**Engineer:** An arginine on a helix of our target, the flavin prenyltransferase UbiX from Escherichia coli O157:H7, sits among aromatic and acidic side chains of an 85-residue minibinder.

The target sequence is: MKRLIVGISGASGAIYGVRLLQVLRDVTDIETHLVMSQAARQTLSLETDFSLREVQALADVTHDARDIAASISSGSFQTLGMVILPCSIKTLSGIVHSYTDGLLTRAADVVLKERRPLVLCVRETPLHLGHLRLMTQAAEIGAVIMPPVPAFYHRPQSLDDVINQTVNRVLDQFAITLPEDLFARWQGA

The starting binder is: GEITVYTEEPLDPAAERAVREGAERVVAEARRRFGSDDVDLRVNVFVDRNPVDPNEYKLYMQILAYLDGEVRLKALITVTVRANN

Folding the sequences together gives this model.
Amino acid sequence: MKRLIVGISGASGAIYGVRLLQVLRDVTDIETHLVMSQAARQTLSLETDFSLREVQALADVTHDARDIAASISSGSFQTLGMVILPCSIKTLSGIVHSYTDGLLTRAADVVLKERRPLVLCVRETPLHLGHLRLMTQAAEIGAVIMPPVPAFYHRPQSLDDVINQTVNRVLDQFAITLPEDLFARWQGA
Amino acid sequence: GEITVYTEEPLDPAAERAVREGAERVVAEARRRFGSDDVDLRVNVFVDRNPVDPNEYKLYMQILAYLDGEVRLKALITVTVRANN
């Protein structure tokens, strides 16, 4: 069983996490495990028309962020790793210091100690030196720091194209192959 | 297959009955389409209350079919049910 942990924290960009979950619905050989921080619930409501329940239903397994005894809190529960999209500075700080006061940071800490891929899509702008130092420390302990910063060399024609580009980069980190139809739509919109 | 229901708030008896009846209809259809002795169906029901009509609920019904402990099919069905309070 291939499993991917998807974290959504309170940084701006909840739509990225939703889009990732939507795309992964069509990837049937991967079981998705969702953890949303409490702050992410607020950001979701502010930025999108998706309800919390609608987003939870996109994932194969929904975890309560307060449930530190969940399967993904254990290293014996095999996964491909974890992506946090978007990742707030608060969540980043908790990961860097192994301050695991909830399931989101606990799951990330487990992924790191088991040497599985951890992708942190940190969203904060502008950045001060303290933020940069946290990112450096996260990279030193093995996390991939991938801010959701769009590239324009493919000449995106819509907001969806920009969002899908970031989601594609996340999938690449885990070597996840999309069905041909979905891949074609992203390339040609 | 097991049915699990997720709500923000406990449902009153009329709402709980309406949600359960709606979910059971969808589960019965899923068993007819996907069921076999080797397939484990898991059904998760996520419940939103209509903010304008307090007797109306939207159900996001996730149906997962497992074979040999691995997910093989994912379906999401949205239904609306009404409760008489």

**Analyst:** That is target Arg53. Every structure and outcome here comes from prediction, with no affinity measured. Each variant carries substitutions in the binder and is compared with the reference, the best design so far.

**Engineer:** Rate N44K+D48Q+R72T as a modification. Binder Asp48 hydrogen-bonds to target Ser51 and rests against Arg53, while Asn44 and Arg72 graze target Asp60 and Thr28, respectively.

**Analyst:** Very harmful, most likely: no reliable pose is predicted. Removing a negative charge beside target Arg53 may contribute, but the substitutions cannot be separated.

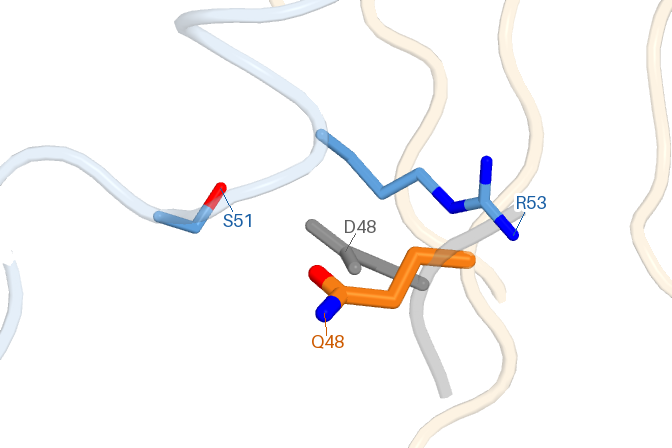
D48Q beside target Ser51 and Arg53, with the old side chain gray, the new one orange and target residues blue. Dashes in these pictures mark polar contacts in a single prediction; the text counts only contacts that most of the models share.

**Engineer:** Binder Phe46 and Tyr60 both cover target Arg53 and Ala57, and Gln62 hydrogen-bonds to the target backbone at Ala57 and Ala59. Where does F46Q+Y60R+Q62I stand?

**Analyst:** Far behind the reference in the predictions, without a convincing pose. Losing both rings and a hydrogen-bonding amide plausibly strips away the surface that fits this helix.

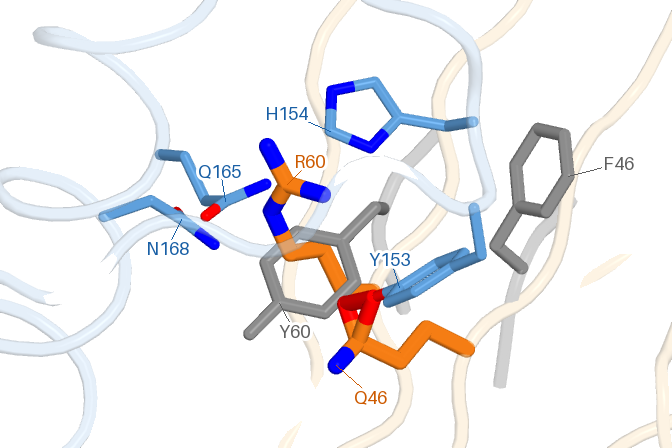
Y60R and F46Q, overlaid in the variant's pose, with target Tyr153, His154, Gln165 and Asn168.

**Engineer:** F46Y+Q62Y+L76Y changes two of those positions and binder Leu76, which leans on target Arg25. Does it favour binding or disfavour it?

**Analyst:** It is predicted to disfavour it strongly, leaving the placement uncertain. The bulkier tyrosines may crowd the interface.

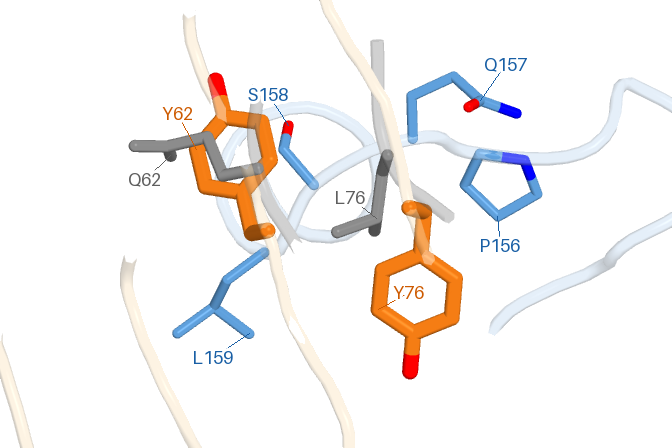
Q62Y and L76Y, overlaid in the variant's pose, with target Pro156 through Leu159.

**Engineer:** Binder Arg72, on the fourth strand, only brushes target Thr28. Could R72V cost some grip?

**Analyst:** Yes, the modelled grip loosens. Valine brushes the same residue, but contacts elsewhere go, including binder Glu8's salt bridge to target Arg41. The effect may be indirect.

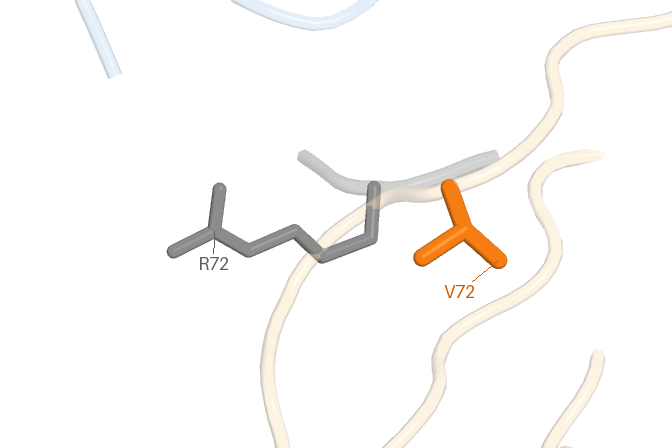
R72V on the binder.

**Engineer:** Binder Thr7, in a loop, makes a backbone hydrogen bond to target Arg53. How does T7D affect the thermodynamic favourability of binding?

**Analyst:** It is predicted to be essentially unaffected. The bond persists, presumably because it needs no particular side chain.

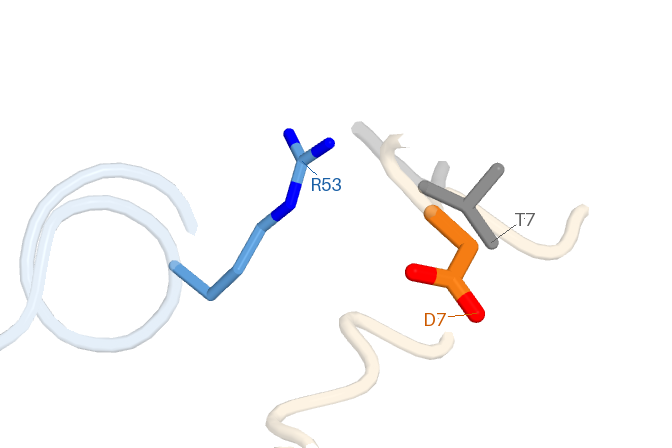
T7D beside target Arg53.

**Engineer:** Rate R72S, again replacing the arginine near target Thr28.

**Analyst:** Harmful, the prediction says. Serine makes no lasting target contact. Binder Glu8 loses target Arg41 again, but that also happens with the neutral T7D, so the contacts leave the cost unexplained.

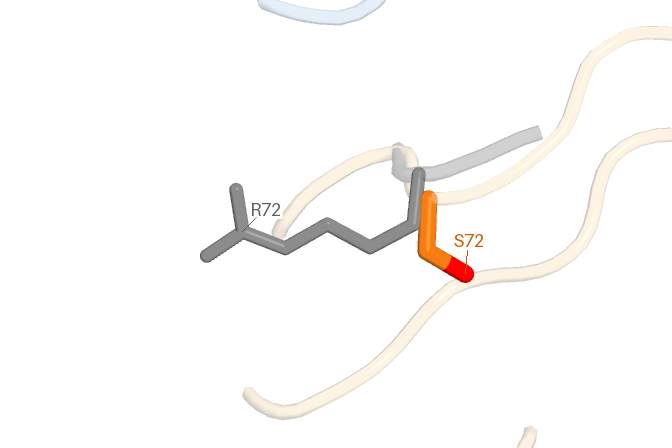
R72S on the binder.

**Engineer:** Where does Q62K+E70F+V71F stand? Binder Gln62 bonds to the target backbone, Glu70 skims target Met1, and Val71 lies against target Glu31.

**Analyst:** Far behind the reference, as computed, with no dependable pose. Adjacent phenylalanines may fit poorly by this partly charged patch, though the lysine could matter too.

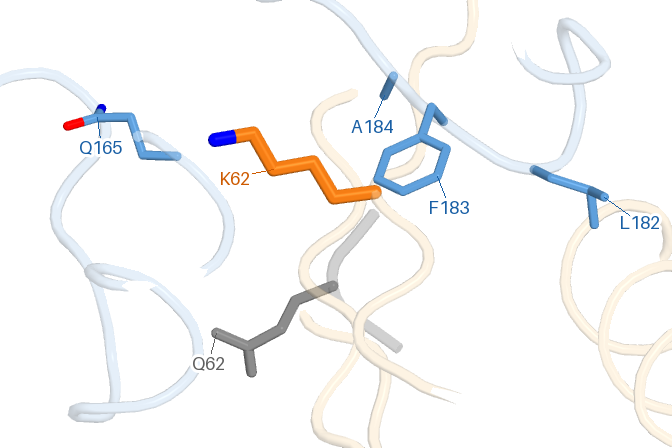
Q62K, overlaid in the variant's pose, with target Gln165, Leu182, Phe183 and Ala184.

**Engineer:** Does V71N alone, at that contact with target Glu31, favour binding or disfavour it?

**Analyst:** It heavily disfavours predicted binding, and no clear pose emerges. Asparagine is polar and less suited to strands than valine, so both packing and strand shape may suffer.

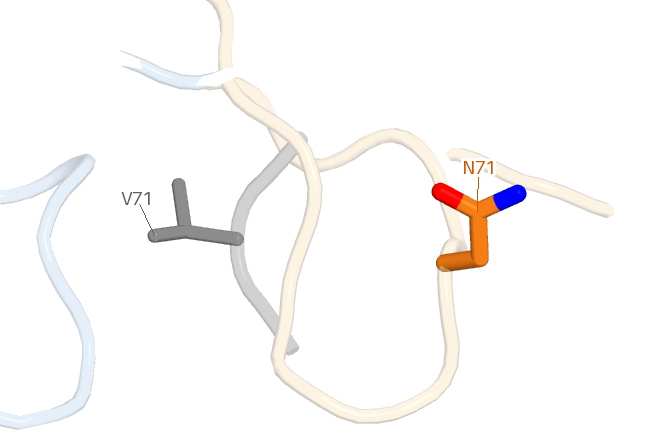
V71N, overlaid in the variant's pose.

**Engineer:** Binder Lys74 hydrogen-bonds to the target backbone at Leu24, Val27 and Ile30 and pairs with target Asp60. Binder Leu64 also meets that aspartate, while Tyr6 grazes target Arg53. Could Y6Q+L64E+K74I cost grip?

**Analyst:** Yes, the expected grip loosens sharply, with no trustworthy pose. Isoleucine cannot make lysine's polar bonds, and glutamate probably repels target Asp60, though neither effect is isolated.

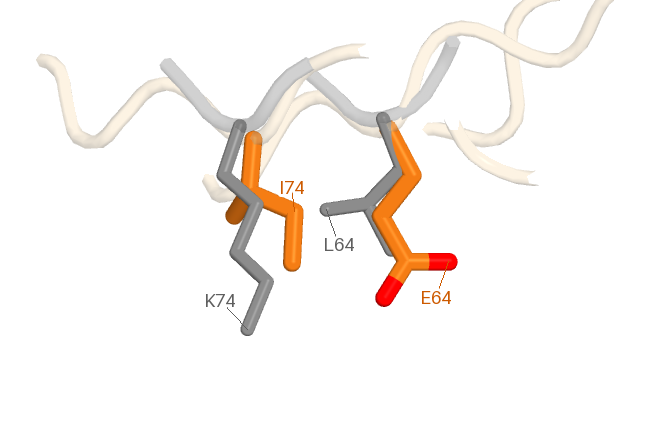
K74I and L64E, overlaid in the variant's pose.

**Engineer:** E70D shortens the binder acid that skims target Met1. What happens to the favourability of binding?

**Analyst:** It goes up slightly in the prediction, making this the reference. Aspartate skims the same residue, so the contacts offer no explanation.

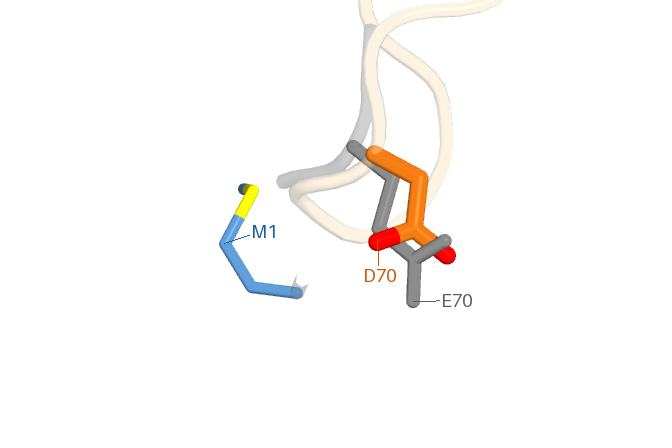
E70D beside target Met1.

**Engineer:** Rate T7S+V71L+R72V. Binder Thr7 has its backbone bond to target Arg53, Val71 now only brushes target Thr28 through Glu31, and Arg72 grazes target Thr28.

**Analyst:** Beneficial, by prediction, and all three carry forward. Binder Ser7 keeps the bond, Leu71 settles against target Glu31, and Ala75 gains a backbone bond to target Arg25. Leucine's longer reach may help, but credit belongs to the set, which succeeds even though R72V alone is unfavourable.

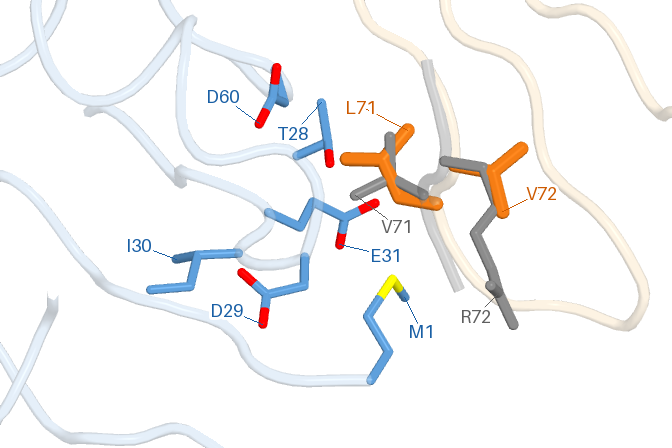
V71L and R72V with target Met1, Thr28 through Glu31, and Asp60.

**Engineer:** Where does Q62R+D70E+L71V stand? Binder Gln62 bonds to target Ala57 and Ala59 and now touches Asp60; the other substitutions restore the starting residues by target Met1 and Glu31.

**Analyst:** About level in predicted binding, so the reference stays. Binder Arg62 forms a salt bridge with target Asp60 and bonds to the target backbone at Arg25 and Leu58. Lost packing against target Glu31 and Arg53 may offset that.

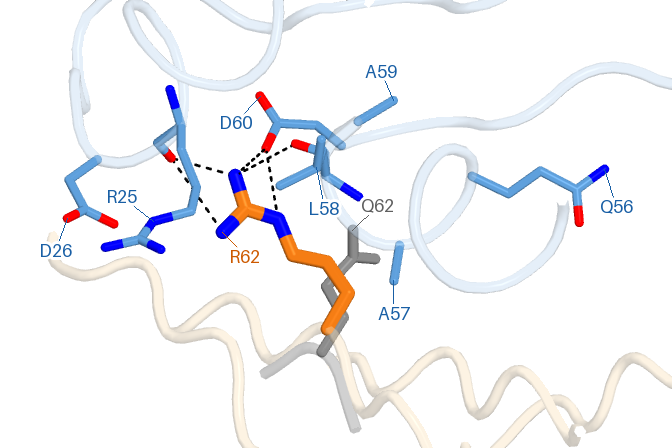
Q62R with target Arg25, Ala57, Leu58 and Asp60.

**Engineer:** F46H+Q62R+Y66R replaces that glutamine again, along with binder Phe46 on the target helix and Tyr66, which touches target Met1 and hydrogen-bonds to Glu31. Does it favour binding?

**Analyst:** It disfavours it, as modelled. The new arginines pair with target Asp60 and Glu31, and histidine still covers the helix, but binder Ser7 loses its bond to target Arg53 and Leu71 leaves target Glu31. Added salt bridges apparently cannot make up for the original rings.

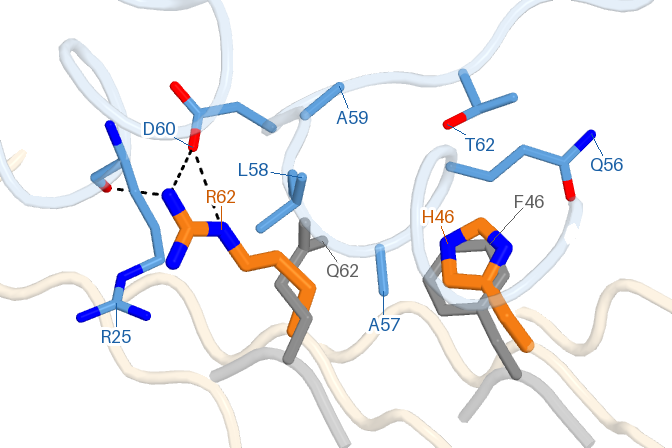
Q62R and F46H with target Arg25, Gln56, Ala57, Asp60 and Thr62.

**Engineer:** Could D48A+Y60R+K74D cost grip? Binder Asp48 and Tyr60 both contact target Arg53, and Lys74 pairs with target Asp60.

**Analyst:** Yes, the predicted grip loosens greatly, and the pose is unreliable. Like charges would face both target residues, a plausible cause.

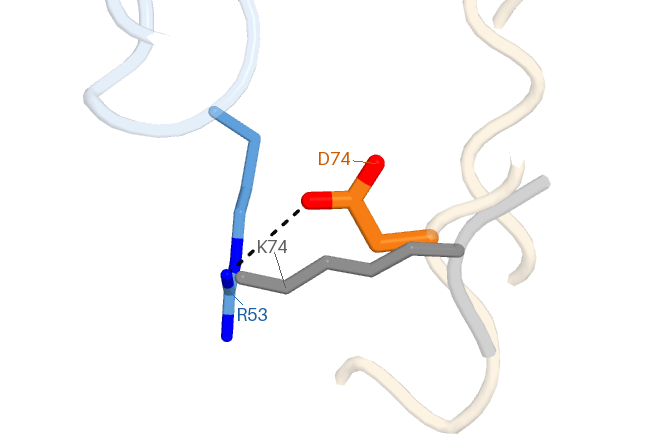
K74D, overlaid in the variant's pose, with target Arg53.

**Engineer:** How does Q62R+D68G+D70E affect favourability? Binder Gln62 holds the target backbone, loop residue Asp68 has no stable contact, and Asp70 skims target Met1.

**Analyst:** It is computed to rise slightly, and this becomes the reference. Binder Arg62 again links target Arg25, Leu58 and Asp60, while binder Glu70 and Asn44 bond to the target backbone at Met1 and Asp60, respectively. The glycine has no steady partner but may ease the loop. No single substitution can take the credit.

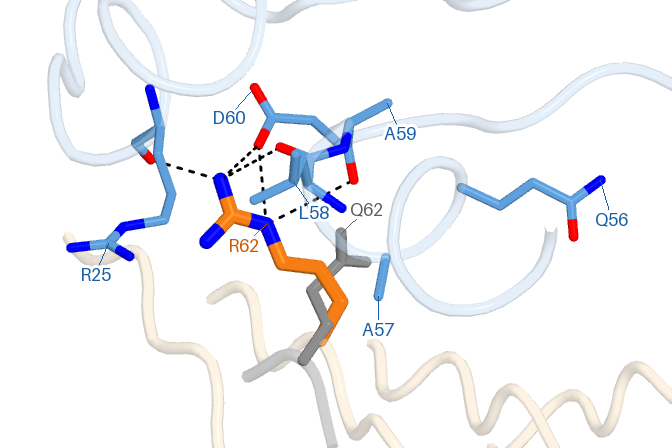
Q62R with target Arg25 and Gln56 through Asp60.

**Engineer:** Rate G1V+L71V+L73K. Binder Gly1 has no regular contact, Leu71 rests on target Glu31, and Leu73 grazes target Thr28.

**Analyst:** Neutral, most likely, in the prediction, so the reference stands. Binder Val71 leans on target Met1 instead, suggesting that either aliphatic side chain can serve. The other two positions stay peripheral.

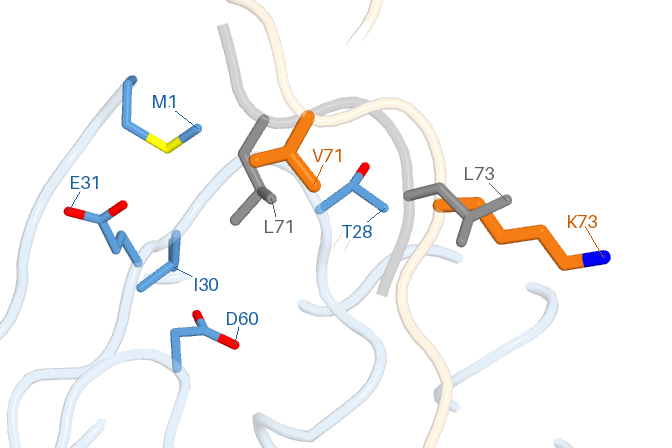
L71V and L73K with target Met1, Thr28, Ile30, Glu31 and Asp60.

**Engineer:** Where does N44E+Y60A+K74Y stand? Binder Asn44 and Lys74 both engage target Asp60, and Tyr60 covers target Arg53, Glu54 and Ala57.

**Analyst:** Far behind the reference, with no credible pose predicted. It removes helix packing and the lysine's bonds while adding an acid near target Asp60; any of these could hurt.

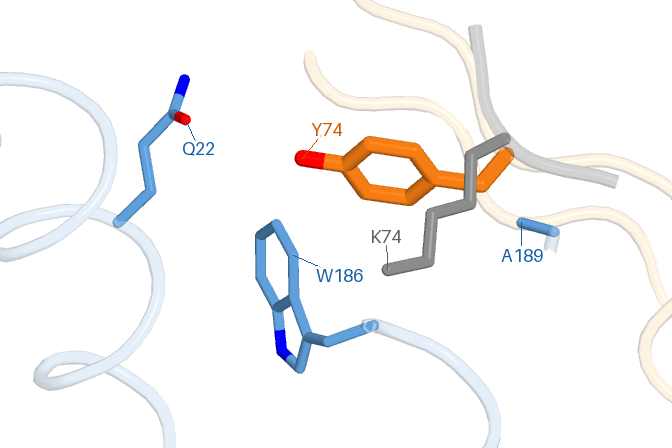
K74Y, overlaid in the variant's pose, with target Gln22, Trp186 and Ala189.

**Engineer:** Does Y6Q+F46Q+L64N favour binding or disfavour it? Binder Tyr6 brushes target Arg53 and Thr62, binder Phe46 presses against both, and Leu64 meets target Asp60.

**Analyst:** It is expected to disfavour it severely. The pose shifts, neither glutamine holds a contact, and binder Glu8 loses its salt bridges to target Arg41 and Arg53. Binder Asn64 hydrogen-bonds to target Asp60, seemingly a poor exchange for nonpolar packing.

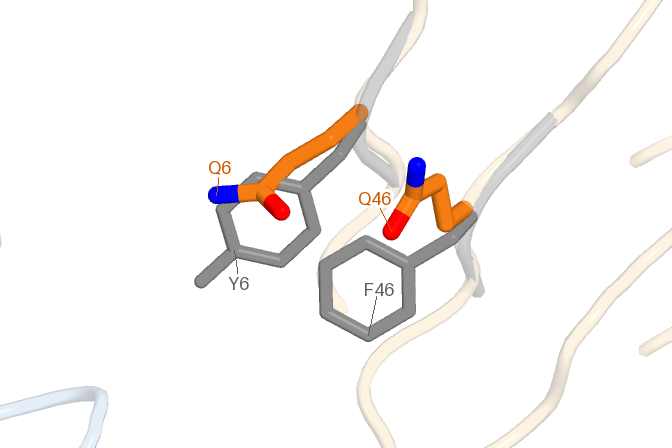
F46Q and Y6Q, overlaid in the variant's pose.

**Engineer:** Which design ranks best overall?

**Analyst:** The one carrying T7S+Q62R+D68G+V71L+R72V, with binder position 70 back at glutamate. It ranks far above the start, and its predicted interface is confident.

Its sequence is: GEITVYSEEPLDPAAERAVREGAERVVAEARRRFGSDDVDLRVNVFVDRNPVDPNEYKLYMRILAYLGGELVLKALITVTVRANN

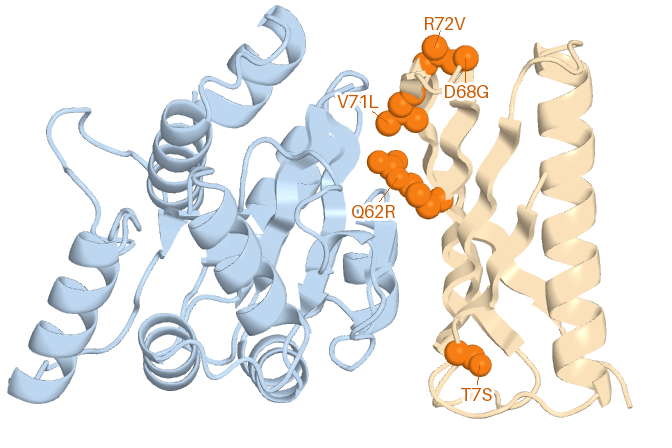
The final complex, with the target pale blue, the binder pale orange and side chains that differ from the start as orange spheres.

**Engineer:** What does this target want from a binder?

**Analyst:** Around target Arg53, the predictions favour rings and acids: binder Phe46 and Tyr60 covering the helix, with Glu8 and Asp48 alongside. Around target Asp60 and the backbone near Arg25, they favour positively charged hydrogen-bond donors, binder Lys74 and, in some combinations, Arg62, beside nonpolar Leu64. By target Met1 and Glu31, they favour binder Tyr66 and leucine or valine at 71.

They disfavour asparagine at binder position 71, and valine or serine at 72 as a lone change. Judging only from combined substitutions, they also argue against trading the rings for small or polar side chains, crowding the strands with extra aromatics, and facing target Arg53 or Asp60 with a like charge.